# Worked Problems at a Thioesterase Interface

The target is a bacterial thioesterase family protein, and the binder is a 92-residue minibinder. Structures and outcomes alike are computed, by modelling each interface and scoring the model; nothing here is measured.

Target sequence: MMIALMEQAAAECVQPYLGEGQATVGTKVDIIHMAATPVGAKVCARAQLMEVDGRKLIFKVEAFDEKEKIGEGIHHRVIINVERFMQKVSAKLQ

Starting binder sequence: SAEERFLRERGRLPAPLNVDPNDPRAIEEARRRNPFADELLRIARRIIRQFASRNGRYRLISLIIDGRTLTLVFEREDGPPRLRIIIEIRLN

Co-folded model of the target and the binder:
């Protein structure tokens, strides 16, 4: 849950700046989980774009429950063309 | 940053603003108090539009402008766990 929420925050952070038919895919997750969270508790993820290097994007990501930071780290994403990416994935299945 | 601290000490950088993006008076007040407001609000509107189209169960609960920083808070409360996504954009 935590890592997926952090990745979602990062992806949404940059989506508005991408061209038509573009998205990002995660390529690196370097995150530490610092504390446990009670079942049912509110969980919050924060993403900040730190660096743009061509198609590669580097984010600082953090996660919190209601009491404390529960995770943090560095996350990488790469800009892709969705149609071309999906064609490559489909070719592998054939 | 040192620049932000210097400007705040001289009274040039305003305090954080919680802006209702659907209230024209709040938008105008933000534009008057923060020189980066126009650009940050344009960015905010793009993010809000894209996020709503991709994540229909999340609602915007806070839009904050502080210096060169925009913070957007989205929340989904249906079912456990209750989830919140914070997006932070800094101009530079």
């Amino acid at each position: 849950m935590m890592i997926a929420l952090m990745e979602q925050a990062a992806a949404e952070c940059v989506q508005p700046y991408l061209g038509e038919g573009q998205a990002t895919v995660g390529t690196k997750v370097d995150i530490i989980h610092m504390a446990a969270t009670p079942v049912g508790a509110k969980v919050c993820a924060r993403a900040q774009l730190m660096e743009v290097d061509g198609r590669k994007l580097i984010f600082k990501v953090e996660a919190f429950d209601e009491k404390e930071k529960i995770g943090e780290g560095i996350h990488h994403r790469v800009i892709i063309n969705v149609e071309r990416f999906m064609q490559k994935v489909s070719a592998k299945l054939q | 940053s040192a620049e932000e601290r210097f400007l705040r000490e001289r009274g040039r950088l305003p305090a954080p603003l919680n802006v209702d993006p659907n209230d024209p008076r709040a938008i105008e007040e933000a534009r008057r108090r923060n020189p980066f407001a126009d650009e940050l609000l344009r960015i905010a509107r793009r993010i809000i539009r894209q996020f709503a189209s991709r994540n229909g169960r999340y609602r915007l609960i806070s839009l904050i402008i502080d210096g060169r920083t925009l913070t957007l808070v989205f929340e989904r409360e249906d079912g456990p766990p209750r989830l919140r996504i914070i997006i932070e954009i800094r101009l530079n």

The target offers two neighboring surfaces. One is helical: Leu5, Gln8, Ala9, Glu12, Cys13, Gln15, Pro16 and Tyr17. The other is a strand from Val43 to Leu49, with Met1 and the loop Gly40 to Lys42 nearby. The binder's helix 3 lies over the far end of the target helix, around Glu12 and Pro16. Its strand 4, residues 83 to 88, pairs with the target strand through backbone hydrogen bonds and also reaches the helix.

Each round makes one or more swaps in the parent, the best design so far. A swap is carried forward only if the result is a better predicted binder.

## Y58L

Problem. Binder Tyr58 sits in the loop after helix 3, at the edge of the site near target Leu5 and Gln8. What happens when it becomes leucine?

Solution. Y58L is computed to be unfavorable, so the parent stays. Tyr58 makes only slight contact with Leu5 and Gln8, and the model cannot place Leu58 reliably. Losing the ring and its hydroxyl may matter, but such thin contacts don't explain the result.

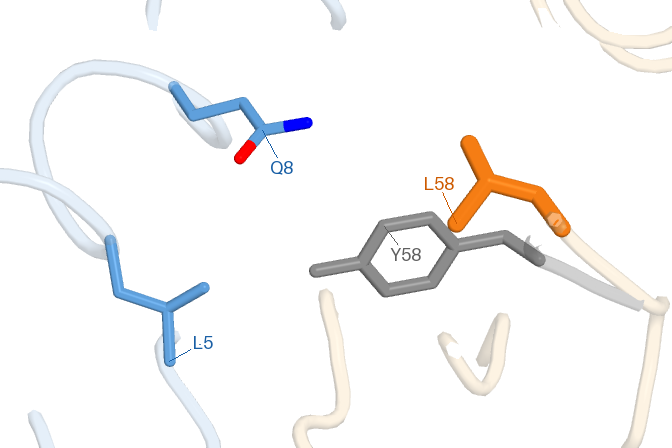
Close-up of Y58L beside target Leu5 and Gln8 (blue), with the old side chain in gray and the new one in orange. Throughout, dashed lines are the polar contacts of just the one model drawn; the text goes by what most predictions agree on, which may be fewer bonds.

## F51Y

Problem. Phe51, on helix 3, rests against target Glu12. Tyrosine keeps the ring and adds a hydroxyl. Does that suit the spot?

Solution. The tyrosine version is a poorer predicted binder, and the parent is kept. The contact with Glu12 is no longer modelled with confidence. Since the ring is retained, the added polar group is the likely problem.

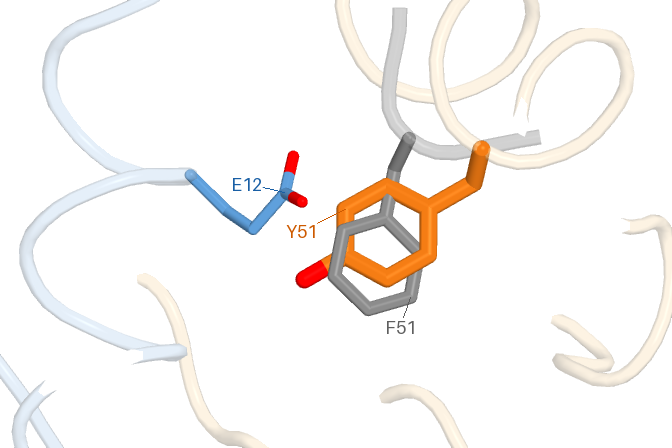
Close-up of F51Y beside target Glu12.

## F51K/P81V

Problem. Lysine replaces Phe51, offering a positive charge to Glu12. In the loop before strand 4, valine replaces Pro81, which touches target Met1. How does the pair fare?

Solution. Together the swaps are computed to be unfavorable, and neither is kept. Neither new side chain is placed dependably, so the contacts with Glu12 and Met1 are both in doubt. A possible charge pair apparently doesn't make up for the lost ring, though the round cannot separate the two swaps.

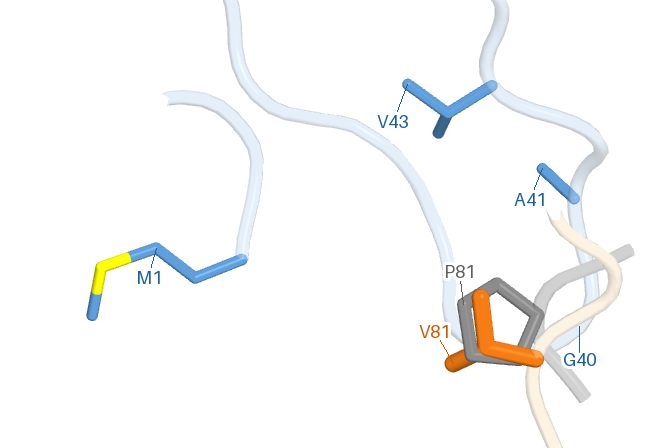
Close-up of P81V near target Met1, Gly40, Ala41 and Val43.

## Q50T/E77D

Problem. Gln50, on helix 3, packs against target Pro16; threonine is shorter. Glu77 lies in a loop with no steady target contact, and aspartate keeps its charge. What do the two do together?

Solution. This is a far better predicted binder, and it becomes the new parent. Thr50 keeps Pro16 and adds Gln15, while Asp77 still touches nothing steadily. Elsewhere, Leu83 loses Met1. A compact side chain with a methyl group may fit better beside Pro16, but E77D's share is unknown.

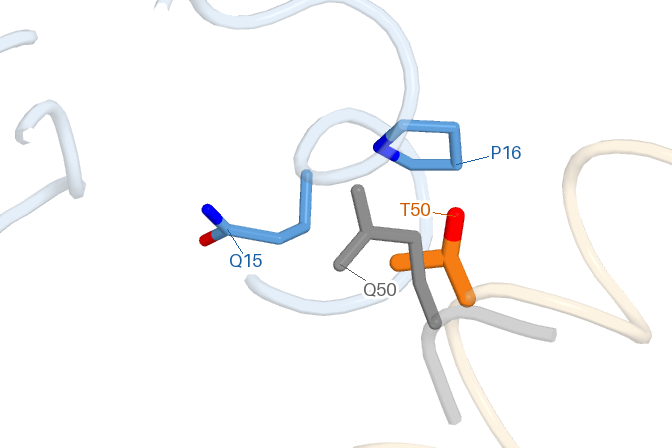
Close-up of Q50T beside target Gln15 and Pro16.

## T50S/R82Y

Problem. Serine trims a methyl group from Thr50. Tyrosine replaces Arg82, a loop residue that packs on target Lys42 and forms a salt bridge with target Glu66. Is the trade worthwhile?

Solution. It is a poorer predicted binder, so Thr50 and Arg82 remain. Ser50 keeps Pro16 but loses Gln15. Tyr82 keeps Lys42 and the backbone hydrogen bond with Val43, but has no charge to pair with Glu66. Leu83 regains Met1, which evidently doesn't compensate. Either swap could be to blame.

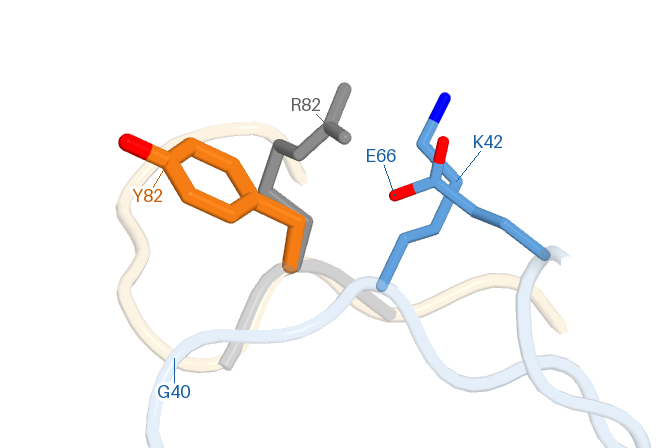
Close-up of R82Y near target Gly40, Lys42 and Glu66.

## Y58A/E88Q

Problem. Alanine removes nearly all of Tyr58's side chain. On strand 4, glutamine replaces Glu88, which pairs with target Arg46 and packs on Gln48. What is the combined effect?

Solution. The pair is computed to be unfavorable, and the parent stands. Ala58 has no steady contact. Gln88 keeps its backbone bond with Ala47 but loses both Arg46 and Gln48. Arg82 also drops Lys42 and Glu66, while Arg76 gains a hydrogen bond to Gln8 and Pro81 reaches Gly40 and Ala41. Glutamine's missing charge accounts for the lost salt bridge, but not necessarily for the whole result.

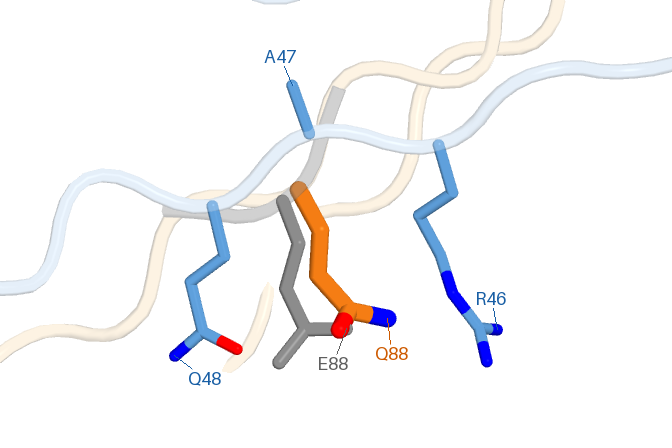
Close-up of E88Q beside target Arg46, Ala47 and Gln48.

## F51H/L83F

Problem. Histidine, a smaller and more polar ring, replaces Phe51. Phenylalanine replaces Leu83, which packs on target Leu5 at the start of strand 4. Do these rings serve the site?

Solution. The double swap is a much poorer predicted binder and is dropped. Neither new residue is positioned with confidence, leaving the contacts with Glu12 and Leu5 uncertain. Histidine's polarity may count against it at 51, but the contribution of L83F is not isolated.

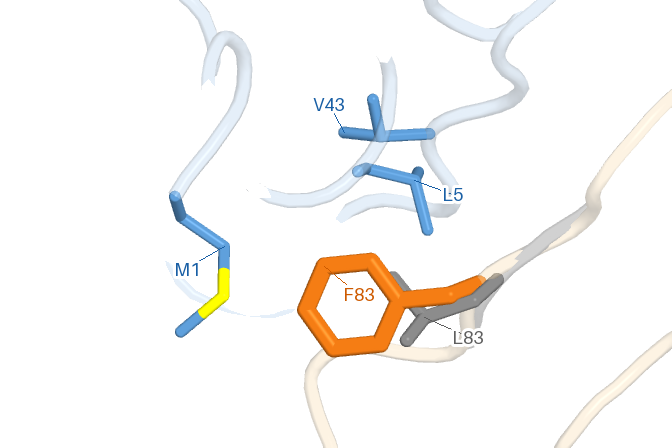
Close-up of L83F near target Met1, Leu5 and Val43.

## L83F/I86E

Problem. L83F is now joined by a swap at Ile86, a strand 4 residue packed on target Cys44 and Arg46. Glutamate brings a negative charge toward that arginine. Does it help?

Solution. The result is computed to be unfavorable, so both originals stay. Phe83 keeps Leu5 and adds Val43. Glu86 gains a salt bridge with Arg46 and keeps its backbone bonds with Ala45 and Ala47, but loses Cys44; Arg82 also loses Glu66. Perhaps the new charge costs more beside Cys44 than it earns at Arg46, though L83F may share the blame.

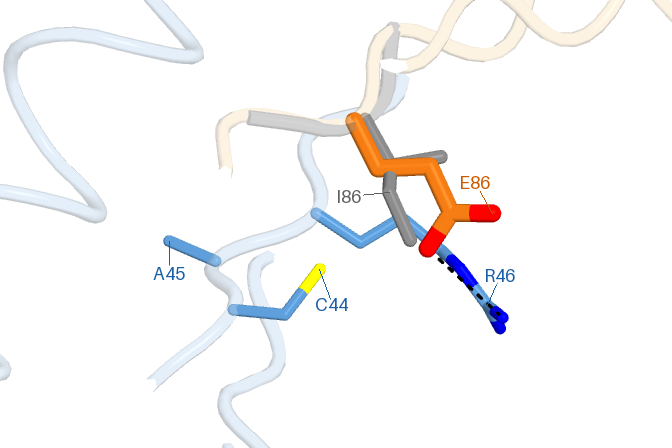
Close-up of I86E beside target Cys44, Ala45 and Arg46.

## F51L

Problem. Leucine keeps Phe51 hydrophobic but removes the ring. Is greasiness enough next to Glu12?

Solution. F51L makes a far poorer predicted binder, and Phe51 stays. The model no longer settles the residue against Glu12. As this swap is made alone, the loss belongs to it, and the missing aromatic ring is the likely reason.

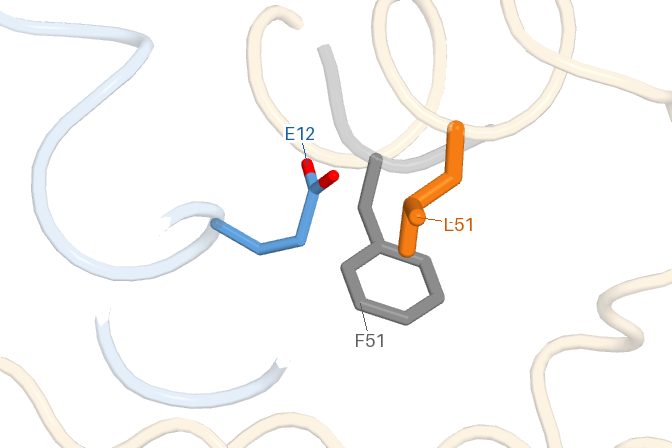
Close-up of F51L beside target Glu12.

## R54N/P81I

Problem. Arg54, near the end of helix 3, packs on target Glu12 and Gln15 and forms a salt bridge with Glu12. Asparagine is shorter and neutral. Isoleucine replaces Pro81, which now makes only slight contact with Ala41. What follows?

Solution. The pair is computed to be strongly unfavorable, and the parent is unchanged. Neither replacement is confidently placed. Asparagine cannot supply the charge that pairs with Glu12, a plausible cause, but P81I is not ruled out.

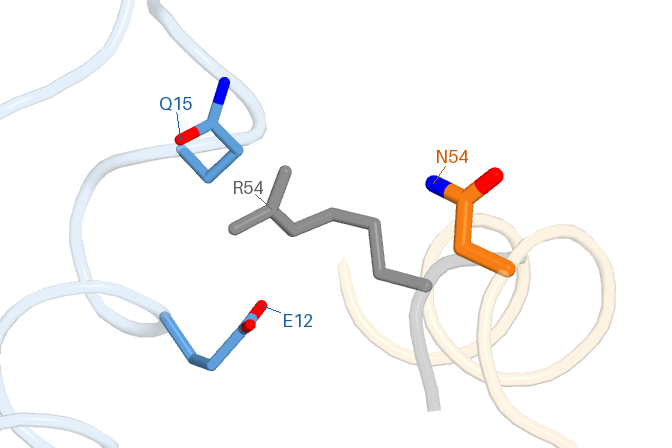
Close-up of R54N near target Glu12 and Gln15, with the variant laid onto the earlier design's pose.

## N55V/I85F

Problem. Asn55, just past helix 3, hydrogen-bonds to target Gln8 and Glu12. Valine cannot. On strand 4, phenylalanine replaces Ile85, which packs on Leu5, Gln8 and Ala9. Can bulk replace polar contacts?

Solution. By prediction this is a much poorer binder, and both swaps are discarded. Neither residue has a dependable placement in the model. Valine's side chain has no hydrogen-bonding group, and phenylalanine may be too large beside Ala9; the round doesn't say which matters more.

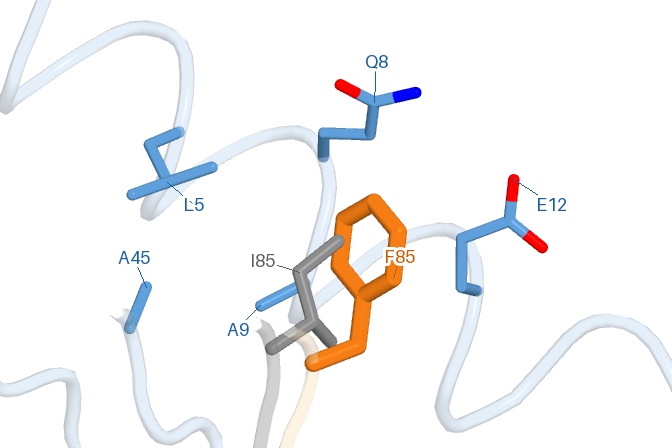
Close-up of I85F near target Leu5, Gln8, Ala9, Glu12 and Ala45.

## I87L/E88L

Problem. Ile87, on strand 4, packs on target Glu12 and Cys13; leucine is the same size but differently branched. Leucine at 88 gives up Glu88's salt bridge with Arg46. What is the balance?

Solution. The double swap is a better predicted binder and becomes the parent. Leu87 keeps Glu12 and Cys13 and adds Ala9. Leu88 loses the salt bridge but keeps Gln48 and the backbone bond with Ala47. Added hydrophobic contact may outweigh the lost charge pair, although the two swaps are never separated.

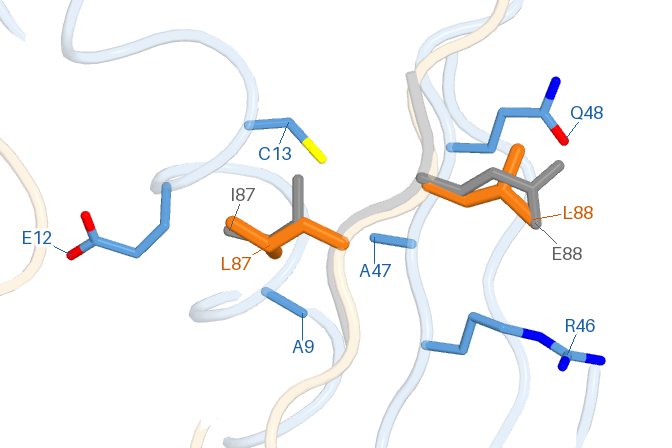
Close-up of I87L/E88L near target Ala9, Glu12, Cys13, Arg46, Ala47 and Gln48.

## R54N/R82Y

Problem. Two arginines go at once: Arg54, paired with Glu12, and Arg82, paired with Glu66. How much do they matter together?

Solution. Their joint loss is computed to be strongly unfavorable, and both arginines stay. Neither Asn54 nor Tyr82 is placed reliably. Both swaps remove a positive charge that faces a target glutamate, a reasonable explanation that still leaves their shares unknown.

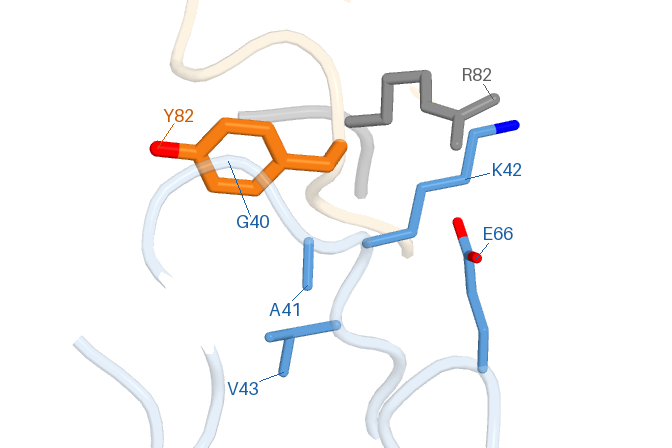
Close-up of R82Y near target Gly40, Ala41, Lys42, Val43 and Glu66.

## R84V

Problem. Arg84, on strand 4, packs on target Lys42 and Cys44, with its positive charge close to that of Lys42. Valine is neutral and smaller. Is anything lost?

Solution. R84V is a better predicted binder and is carried forward as the new parent. Val84 keeps Lys42, Cys44 and the backbone bonds with Val43 and Ala45, and Pro81 now touches Gly40. Relief from like-charge repulsion is the likely gain.

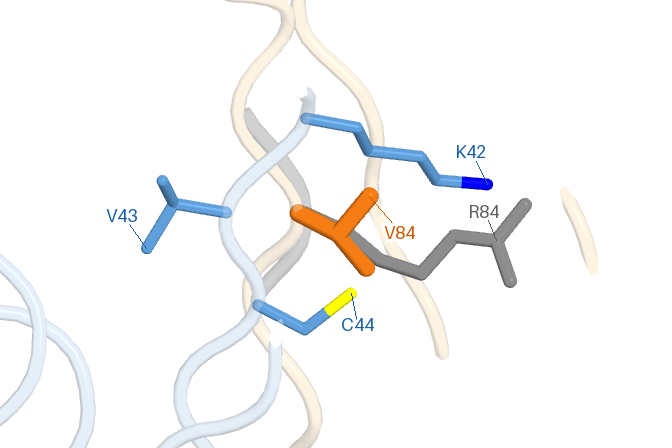
Close-up of R84V beside target Lys42, Val43 and Cys44.

## F51L on the Current Parent

Problem. The parent now carries Thr50, Asp77, Val84, Leu87 and Leu88. How does leucine at 51 behave in this setting?

Solution. It again gives a far poorer predicted binder, and Phe51 remains. Here Leu51 does keep Glu12. However, Arg54 loses Gln15, and Asn55 loses its hydrogen bonds to Gln8 and Glu12. Gains by Ile43 at Tyr17, Tyr58 at Gln8 and Ile86 at Cys44 don't offset this. The ring may help hold its neighbors in place.

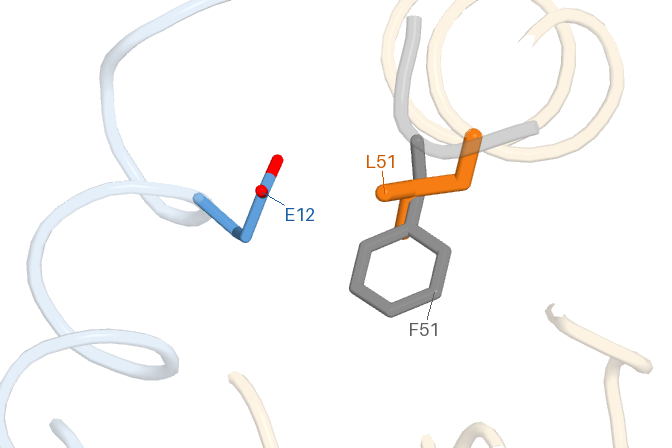
Close-up of F51L, made on the later parent, beside target Glu12.

## R54K/I85L

Problem. Both swaps are conservative: lysine keeps Arg54's charge, and leucine keeps Ile85's size and greasiness. Is that close enough?

Solution. The pair is computed to be strongly unfavorable, so the parent holds. Lys54 keeps the salt bridge with Glu12 but no longer packs on Glu12 or Gln15. Leu85 keeps all its contacts. Elsewhere, Arg46 loses Tyr17, Thr50 loses Pro16 and Pro81 loses Gly40, while Ile43 gains Tyr17. Lysine's slimmer end may cover less surface, but I85L is not cleared.

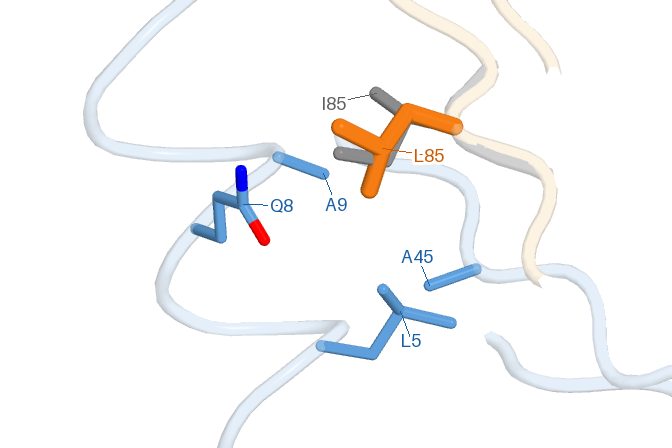
Close-up of I85L near target Leu5, Gln8, Ala9 and Ala45.

## I85L/L87H

Problem. I85L returns, now with histidine in place of Leu87, which packs on Ala9, Glu12 and Cys13. Does a polar ring work there?

Solution. This is a much poorer predicted binder, and neither swap is kept. Both residues lose their dependable placement. Histidine's polarity seems a poor match for Ala9 and Cys13, with I85L again a possible contributor.

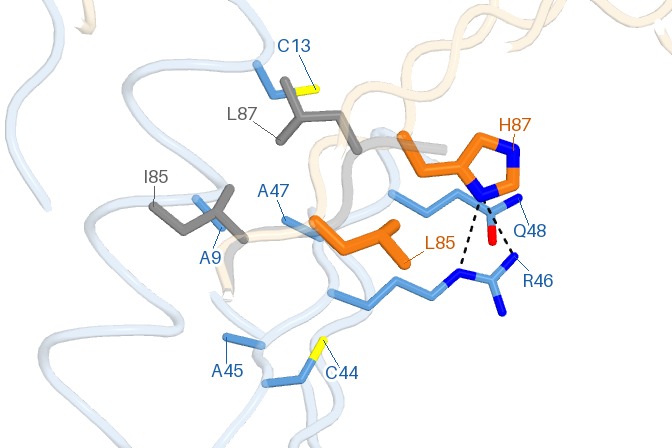
Close-up of I85L/L87H near target Ala9, Cys13 and the strand from Cys44 to Gln48.

## V84D/L87K

Problem. Aspartate at 84 sets a negative charge near Lys42, and lysine at 87 sets a positive one near Glu12. Can opposite charges replace greasy contacts?

Solution. The two are computed to be strongly unfavorable, and the parent is retained. Neither charged residue is modelled with confidence. Burying charge where hydrophobic side chains had packed is the likely cost, though it can't be assigned to one position.

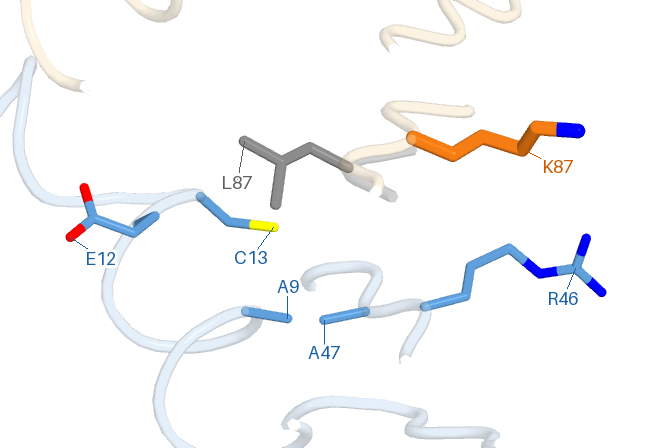
Close-up of L87K near target Ala9, Glu12, Cys13, Arg46 and Ala47, with the variant laid onto the earlier design's pose.

## The Best Design

The overall best is the parent created by R84V. It carries Q50T/E77D/R84V/I87L/E88L and is a far better predicted binder than the start, with a confidently modelled interface.

Final binder sequence: SAEERFLRERGRLPAPLNVDPNDPRAIEEARRRNPFADELLRIARRIIRTFASRNGRYRLISLIIDGRTLTLVFERDDGPPRLVIILLIRLN

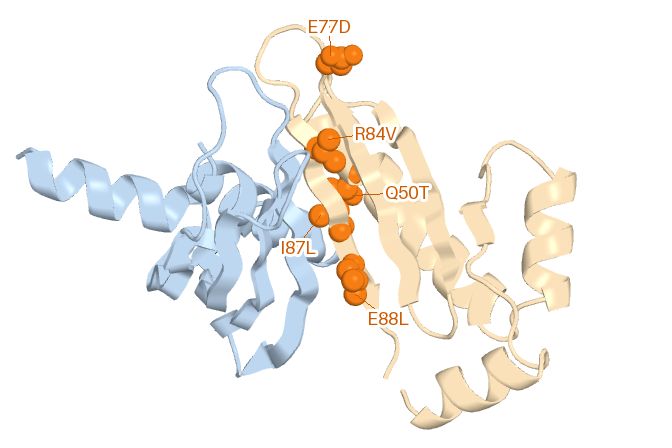
The whole final complex, with the target in pale blue, the binder in pale orange and the side chains that differ from the start as orange spheres.

## What This Target Wants from a Binder

The predictions favor a helix and a strand working together. On the helix, position 51 wants phenylalanine: leucine fails alone on two parents and tyrosine fails alone on one, so both the ring and its lack of a polar group seem to matter. Position 54 favors arginine over asparagine or lysine, facing Glu12, though always in paired rounds. Threonine at 50 looks best beside Pro16, and Asn55 is worth keeping for its hydrogen bonds; both readings also rest on pairs.

On the strand, the backbone pairing with residues 43 to 47 should be preserved. Small, neutral valine suits position 84 near Lys42, the clearest gain from a single swap. Positions 85, 86 and 87 favor aliphatic side chains, with isoleucine kept at 85 and 86 and leucine at 87. Leucine at 88 also looks favorable, even without the salt bridge to Arg46, but it arrived together with the swap at 87.

At the edges, the predictions favor keeping Tyr58, Pro81, Arg82 and Leu83, with firm single-swap evidence only for Tyr58 over leucine. What to avoid is a positive charge at 84, new charges among the greasy strand positions, and the assumption that a similar side chain, or a new salt bridge, will be enough.